# Nanobody mutations at the helical face of a DUF3658 protein

The nanobody covers a mostly helical surface of a DUF3658 domain-containing protein from Gammaproteobacteria. One helical stretch presents acidic side chains, another presents an arginine, a serine and a lysine, and leucines from these helices and nearby loops supply nonpolar ground.

Target sequence: MDDEPKFDPPLTPEQQAQASALSDSELTEIDEAILRNTDTNWRKVARVVGSTMLNLEGKHKGLPDVFYAQRIKSLVKGGLLVSQGNLNRMRQSEVKRLKIENDKTS

Starting nanobody: QVQLQESGGGLVQAGGSLRLSCAASGNTSSIYQMGWYRQAPGKEREFVAGILSGFRVYADSVKGRFTISRDNAKNTVYLQMNSLKPEDTAVYYCAAIDRRTLEEYWGQGTQVTVSS

All structures and binding effects described here are computed, and none comes from an experiment. Residues are numbered sequentially along each chain, without an antibody numbering scheme. Each step mutates the reference, meaning the best design so far.

## L102S

Set against the starting nanobody, L102S is predicted to bind better. In CDR3, Leu102 rests against target Ser74 while its backbone hydrogen-bonds to target Lys77. Serine keeps the backbone bond and adds a hydrogen bond to Ser74, and binder Ile97 gains contact with target Gly78. A polar partner seems to suit the target's hydroxyl better than a hydrocarbon does. This variant becomes the reference.

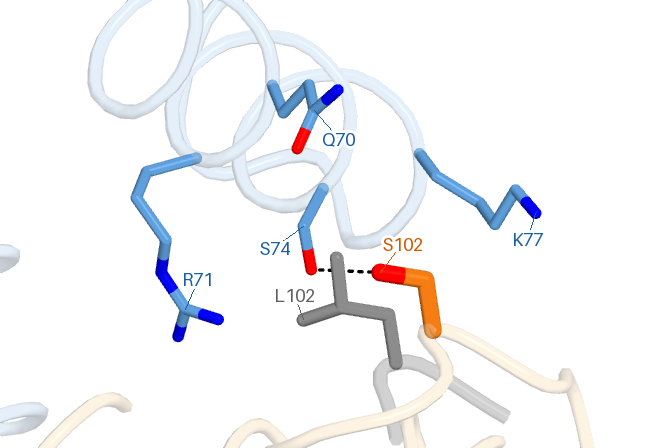
L102S beside target Arg71, Ser74 and Lys77, with the old side chain gray, the new one orange and target residues blue. These views use one predicted model apiece and draw its polar contacts as dashes; a bond that most other predictions lack is treated as absent in the text.

## A59E/R100Q

Modelling says A59E/R100Q greatly weakens the interface. Binder Arg100 forms a salt bridge with target Asp24 and a hydrogen bond to the backbone of target Leu22. Glutamine replaces these with a neutral hydrogen bond to Asp24, while staying against target Leu27. Binder position 59 only grazes target Leu98 in either form, though binder Tyr58 loses contact with target Glu101. Removing the arginine is the likelier cause, but neither mutation is tested alone. Both are dropped.

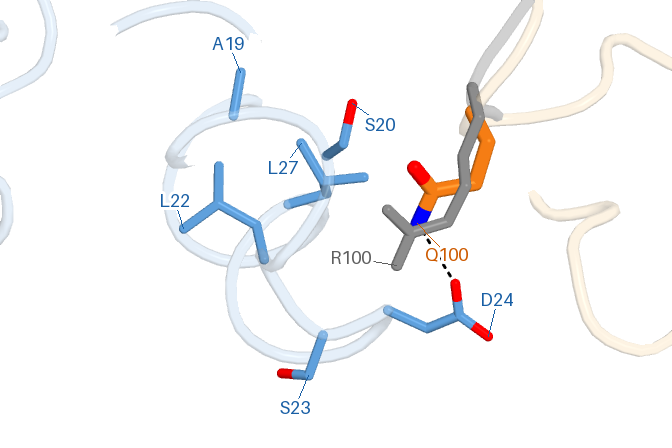
R100Q with target Ser20, Leu22, Asp24 and Leu27.

## Q33I

Q33I is a probable wash for predicted binding. In CDR1, Gln33 hydrogen-bonds to the side chain and backbone of target Ser74. Isoleucine gives up those bonds, keeps contact with target Leu75 and Leu80, and adds Gly78. Nonpolar packing may make up for the lost bonds. The reference keeps glutamine.

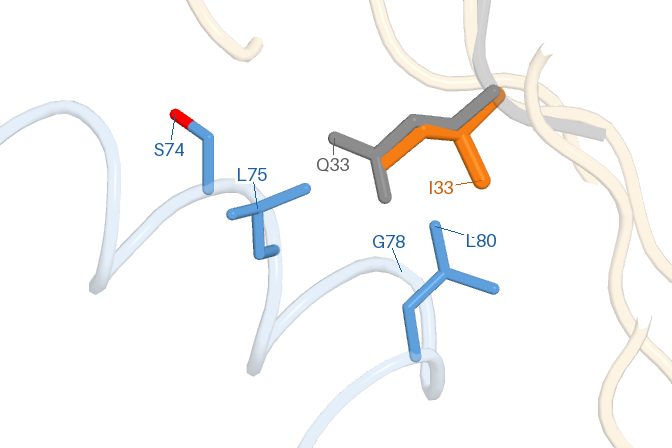
Q33I with target Ser74, Leu75, Gly78 and Leu80.

## Y32N/E104Q

Compared with the reference, Y32N/E104Q shows superior computed binding. Binder Tyr32 lies against target Asp31, whereas asparagine hydrogen-bonds to it, plausibly a better match for a carboxylate. Binder position 104 goes from packing against target Lys77 to only brushing it. The gain cannot be assigned to either mutation alone, and both are carried forward.

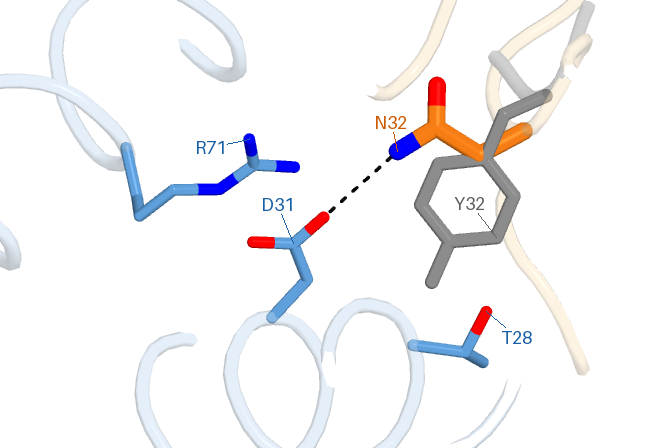
Y32N with target Thr28, Asp31 and Arg71.

## R56K

R56K leaves the modelled interface about as strong as before. In this comparison, arginine and lysine at this CDR2 position both just skim target Ile100. The swap also preserves the charge, so little appears to be at stake. Arg56 stays.

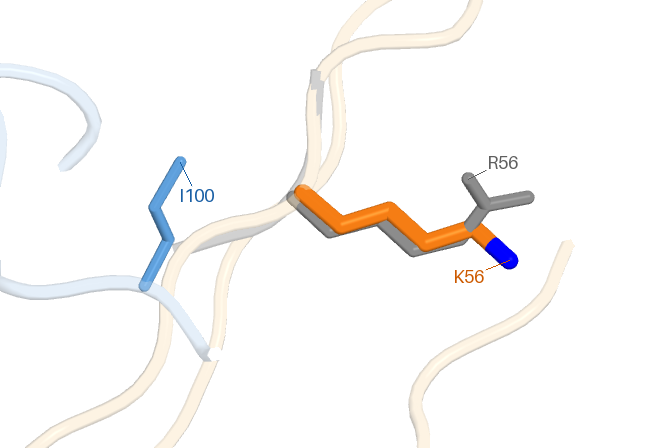
R56K beside target Ile100.

## G54V

For G54V, the prediction is no real change. Binder Gly54 has no lasting contact with the target, and valine reaches only lightly to the target's terminal Ser106. The added bulk seems to find little to hold, and it is not kept.

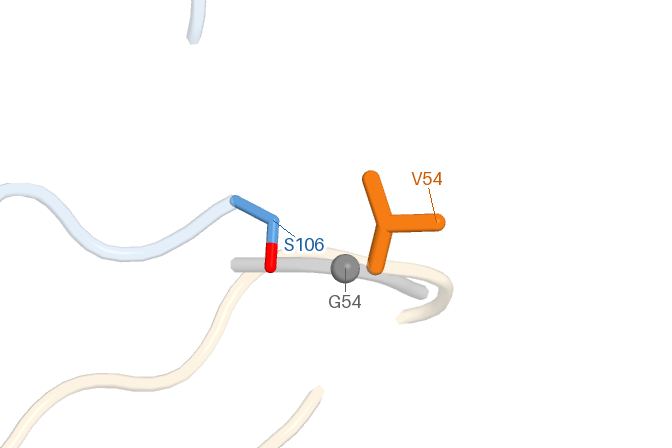
G54V beside target Ser106.

## R99V

Next to the reference, R99V is predicted to bind more strongly. Valine gives up the salt bridge from binder Arg99 to target Asp24, but retains the packing against target Asp24 and Leu27 and the backbone hydrogen bond to target Arg71. Meanwhile, binder Arg100 gains packing against Asp24, and binder Gln104 bonds to the backbone of target Lys77. A compact side chain may leave the neighbouring arginine more room at the aspartate. Val99 joins the reference.

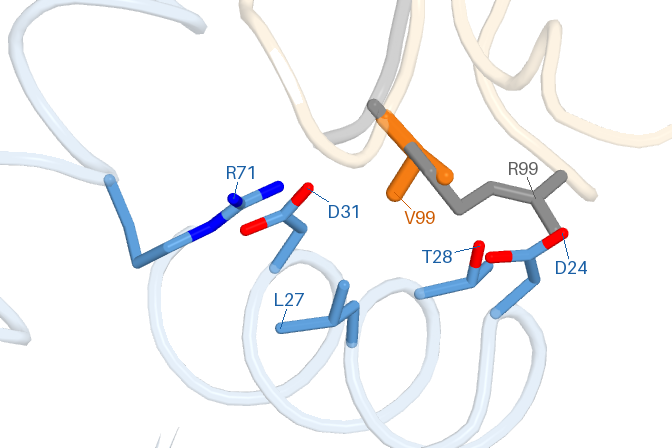
R99V with target Asp24, Leu27, Thr28 and Arg71.

## R56K with Val99 present

On the updated reference, modelling says R56K neither strengthens nor weakens binding. Here binder Arg56 packs and forms a salt bridge with target Asp103, while lysine makes no persistent contact. That bridge, in a loop near the end of the target chain, apparently contributes little. The mutation is set aside.

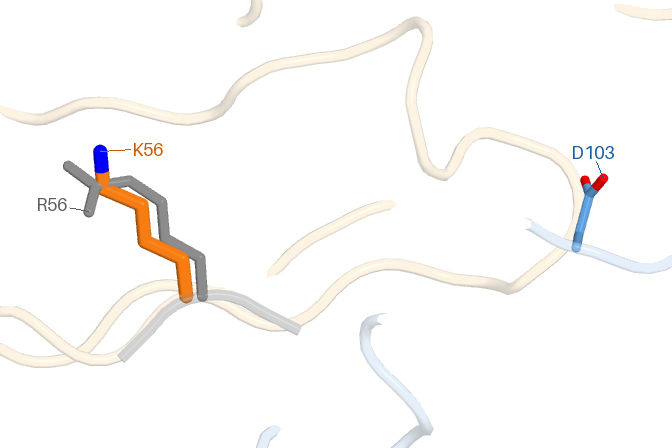
R56K beside target Asp103.

## L52R/S102G

L52R/S102G is predicted to be a severe impairment. Binder Leu52 sits against target Leu80, and arginine leaves that nonpolar contact for a salt bridge with target Asp31. Binder Asn32 loses its own bond to Asp31. Glycine at binder position 102 keeps the backbone bond to target Lys77 but has no hydroxyl for target Ser74, and binder Gln33 also lets go of Ser74.

The new salt bridge thus comes at the expense of several existing contacts. Either mutation could be responsible, and neither is kept.

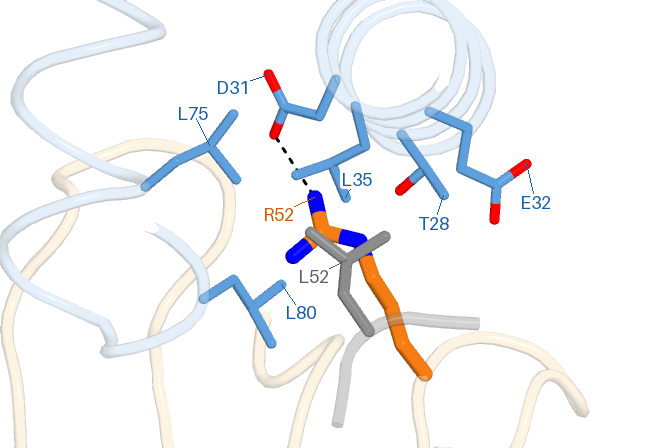
L52R with target Asp31, Leu35, Leu75 and Leu80.

## Q33K

Set against the reference, Q33K has inferior predicted binding. Lysine gains a salt bridge with target Asp31 and still bonds to the side chain of target Ser74, but it loses the bond to that serine's backbone and brings positive charge close to target Arg71. Binder Gln104 also loses its hold on target Lys77. Since isoleucine is tolerated here without any Ser74 bond, the charge is a more plausible problem than the missing bond. Gln33 remains.

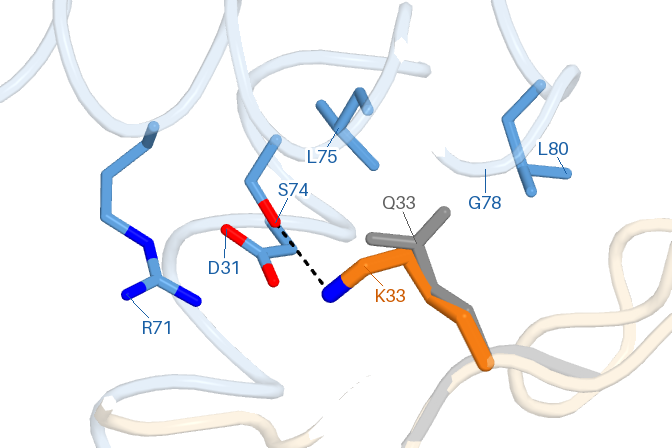
Q33K with target Asp31, Arg71, Ser74 and Leu75.

## S102N

S102N leaves the computed strength of the interface intact. Like serine, asparagine hydrogen-bonds to target Ser74 and keeps the backbone bond to target Lys77. It adds packing against Ser74, while some contacts elsewhere lapse, including binder Ile97 with target Gly78. The preserved polar pairing may be what counts. The reference retains serine.

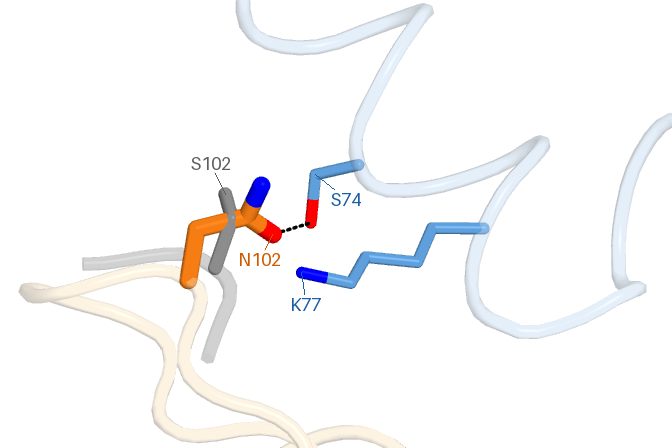
S102N with target Ser74 and Lys77.

## N32E/I97W

The prediction for N32E/I97W is a large loss of binding. Binder Asn32 hydrogen-bonds to target Thr28 and Asp31. Glutamate keeps the Thr28 bond and gains a salt bridge with target Arg71, but puts negative charge beside Asp31. Tryptophan at binder position 97 touches target Gly78 but no longer Lys77, and binder Ser102 and Gln104 lose their bonds to that lysine too. Charge repulsion, a bulky ring disturbing CDR3, or both could explain the result. The pair is discarded.

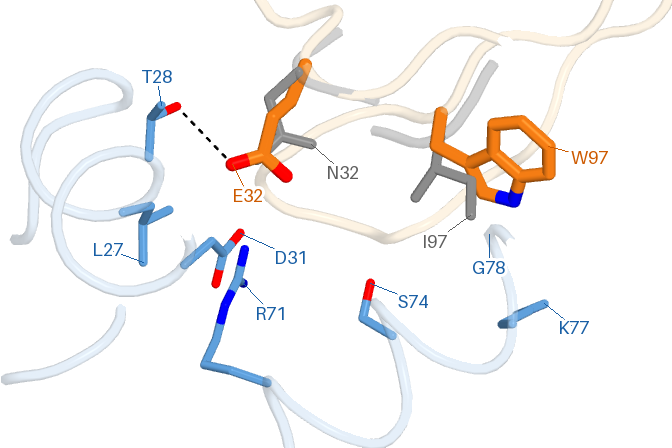
N32E/I97W with target Thr28, Asp31, Arg71, Lys77 and Gly78.

## N32R

In predicted binding, N32R is indistinguishable from the reference. Arginine bonds to and lies against target Thr28 but lacks asparagine's bond to target Asp31, while binder Ser30 gains a bond to target Asp24. The Asp31 bond therefore looks replaceable. Asn32 stays.

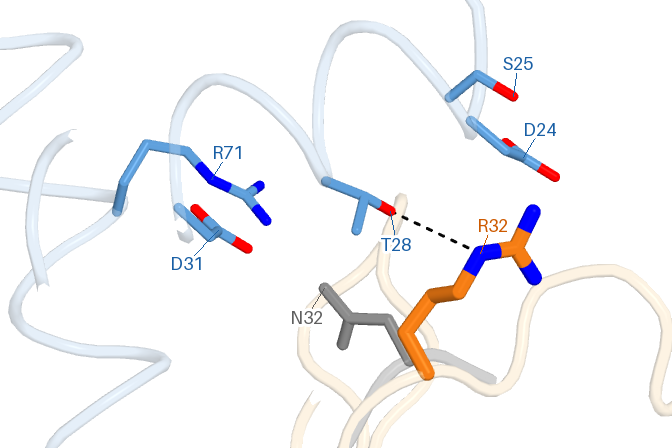
N32R with target Asp24, Thr28 and Asp31.

## A59S

Modelling says A59S makes little difference to the interface. Alanine and serine alike sit at its margin, scarcely reaching target Leu98. Binder Gln104 loses its bond to the backbone of target Lys77 at no evident cost. The reference is unchanged.

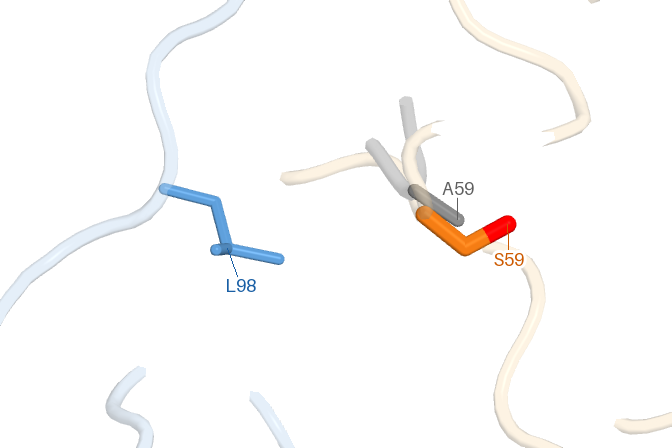
A59S beside target Leu98.

## I97L

I97L comes out about even in computed binding. Leucine covers target Lys77 and Gly78 as isoleucine does, although binder Gln104 slips off Lys77 and binder Arg100 loses packing against target Asp24. An aliphatic side chain of this size seems sufficient, however it branches. Ile97 is retained.

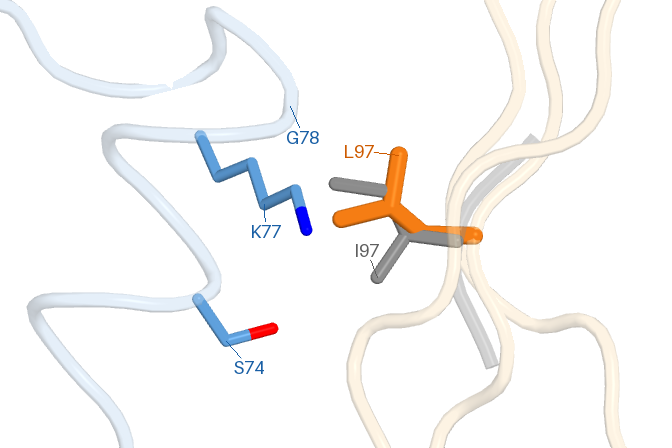
I97L with target Ser74, Lys77 and Gly78.

## S102H

Compared with the reference, S102H is expected to bind about equally well. Histidine preserves the hydrogen bond to target Ser74 and the backbone bond to target Lys77, and adds packing against Ser74. Binder Ile97 loses target Gly78, as it does with asparagine at 102, which suggests that the Ser74 bond matters more than that contact or small size. Ser102 stays.

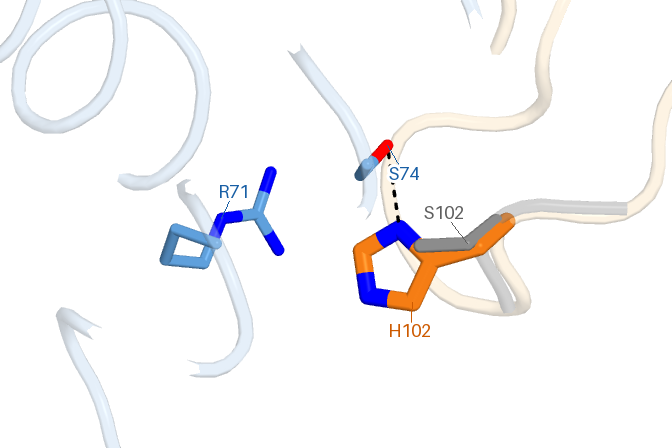
S102H with target Arg71 and Ser74.

## Y32N/R99V/L102S/E104Q

The best design overall carries these four mutations. It is predicted to bind far better than the starting nanobody, and its interface is modelled with confidence.

Final sequence: QVQLQESGGGLVQAGGSLRLSCAASGNTSSINQMGWYRQAPGKEREFVAGILSGFRVYADSVKGRFTISRDNAKNTVYLQMNSLKPEDTAVYYCAAIDVRTSEQYWGQGTQVTVSS

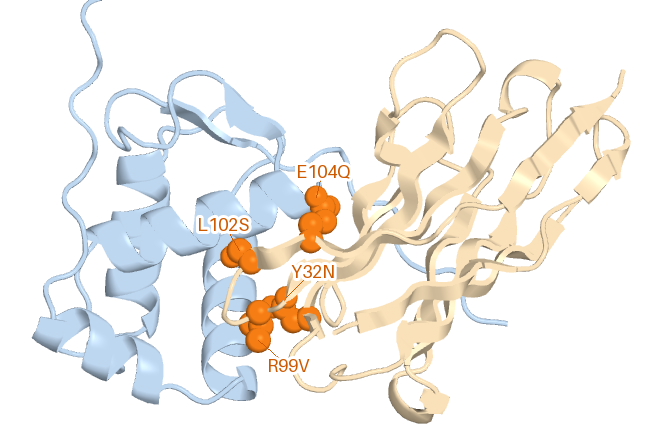
The whole final complex, with the target pale blue, the binder pale orange and the Y32N/R99V/L102S/E104Q side chains as orange spheres.

## What the predictions favor

In CDR3, the predictions favor a hydrogen-bonding side chain at 102 facing target Ser74, with serine, asparagine and histidine all serving. They prefer valine to arginine at 99, beside an Arg100 that pairs with target Asp24. Isoleucine or leucine fits at 97, over target Lys77 and Gly78. Binder Gln104 also reaches Lys77, though that contact often lapses without penalty.

In CDR1, asparagine or arginine at 32 can bond to target Thr28, and position 33 does best uncharged, as glutamine or isoleucine. Binder Phe47, Leu52, Phe55 and Val57 cover target Leu35, Leu80 and Leu98, though their individual contributions are untested. The single mutations tried at binder positions 54, 56 and 59 change little.

The predictions argue against lysine at binder position 33, near target Arg71. Less certainly, because these changes occur only in pairs, they also disfavor removing Arg100, charging position 52, or placing glutamate at 32, tryptophan at 97 or glycine at 102. On this surface of mixed charge, a new salt bridge is no guarantee of better predicted binding, especially when it approaches a like charge or displaces existing contacts.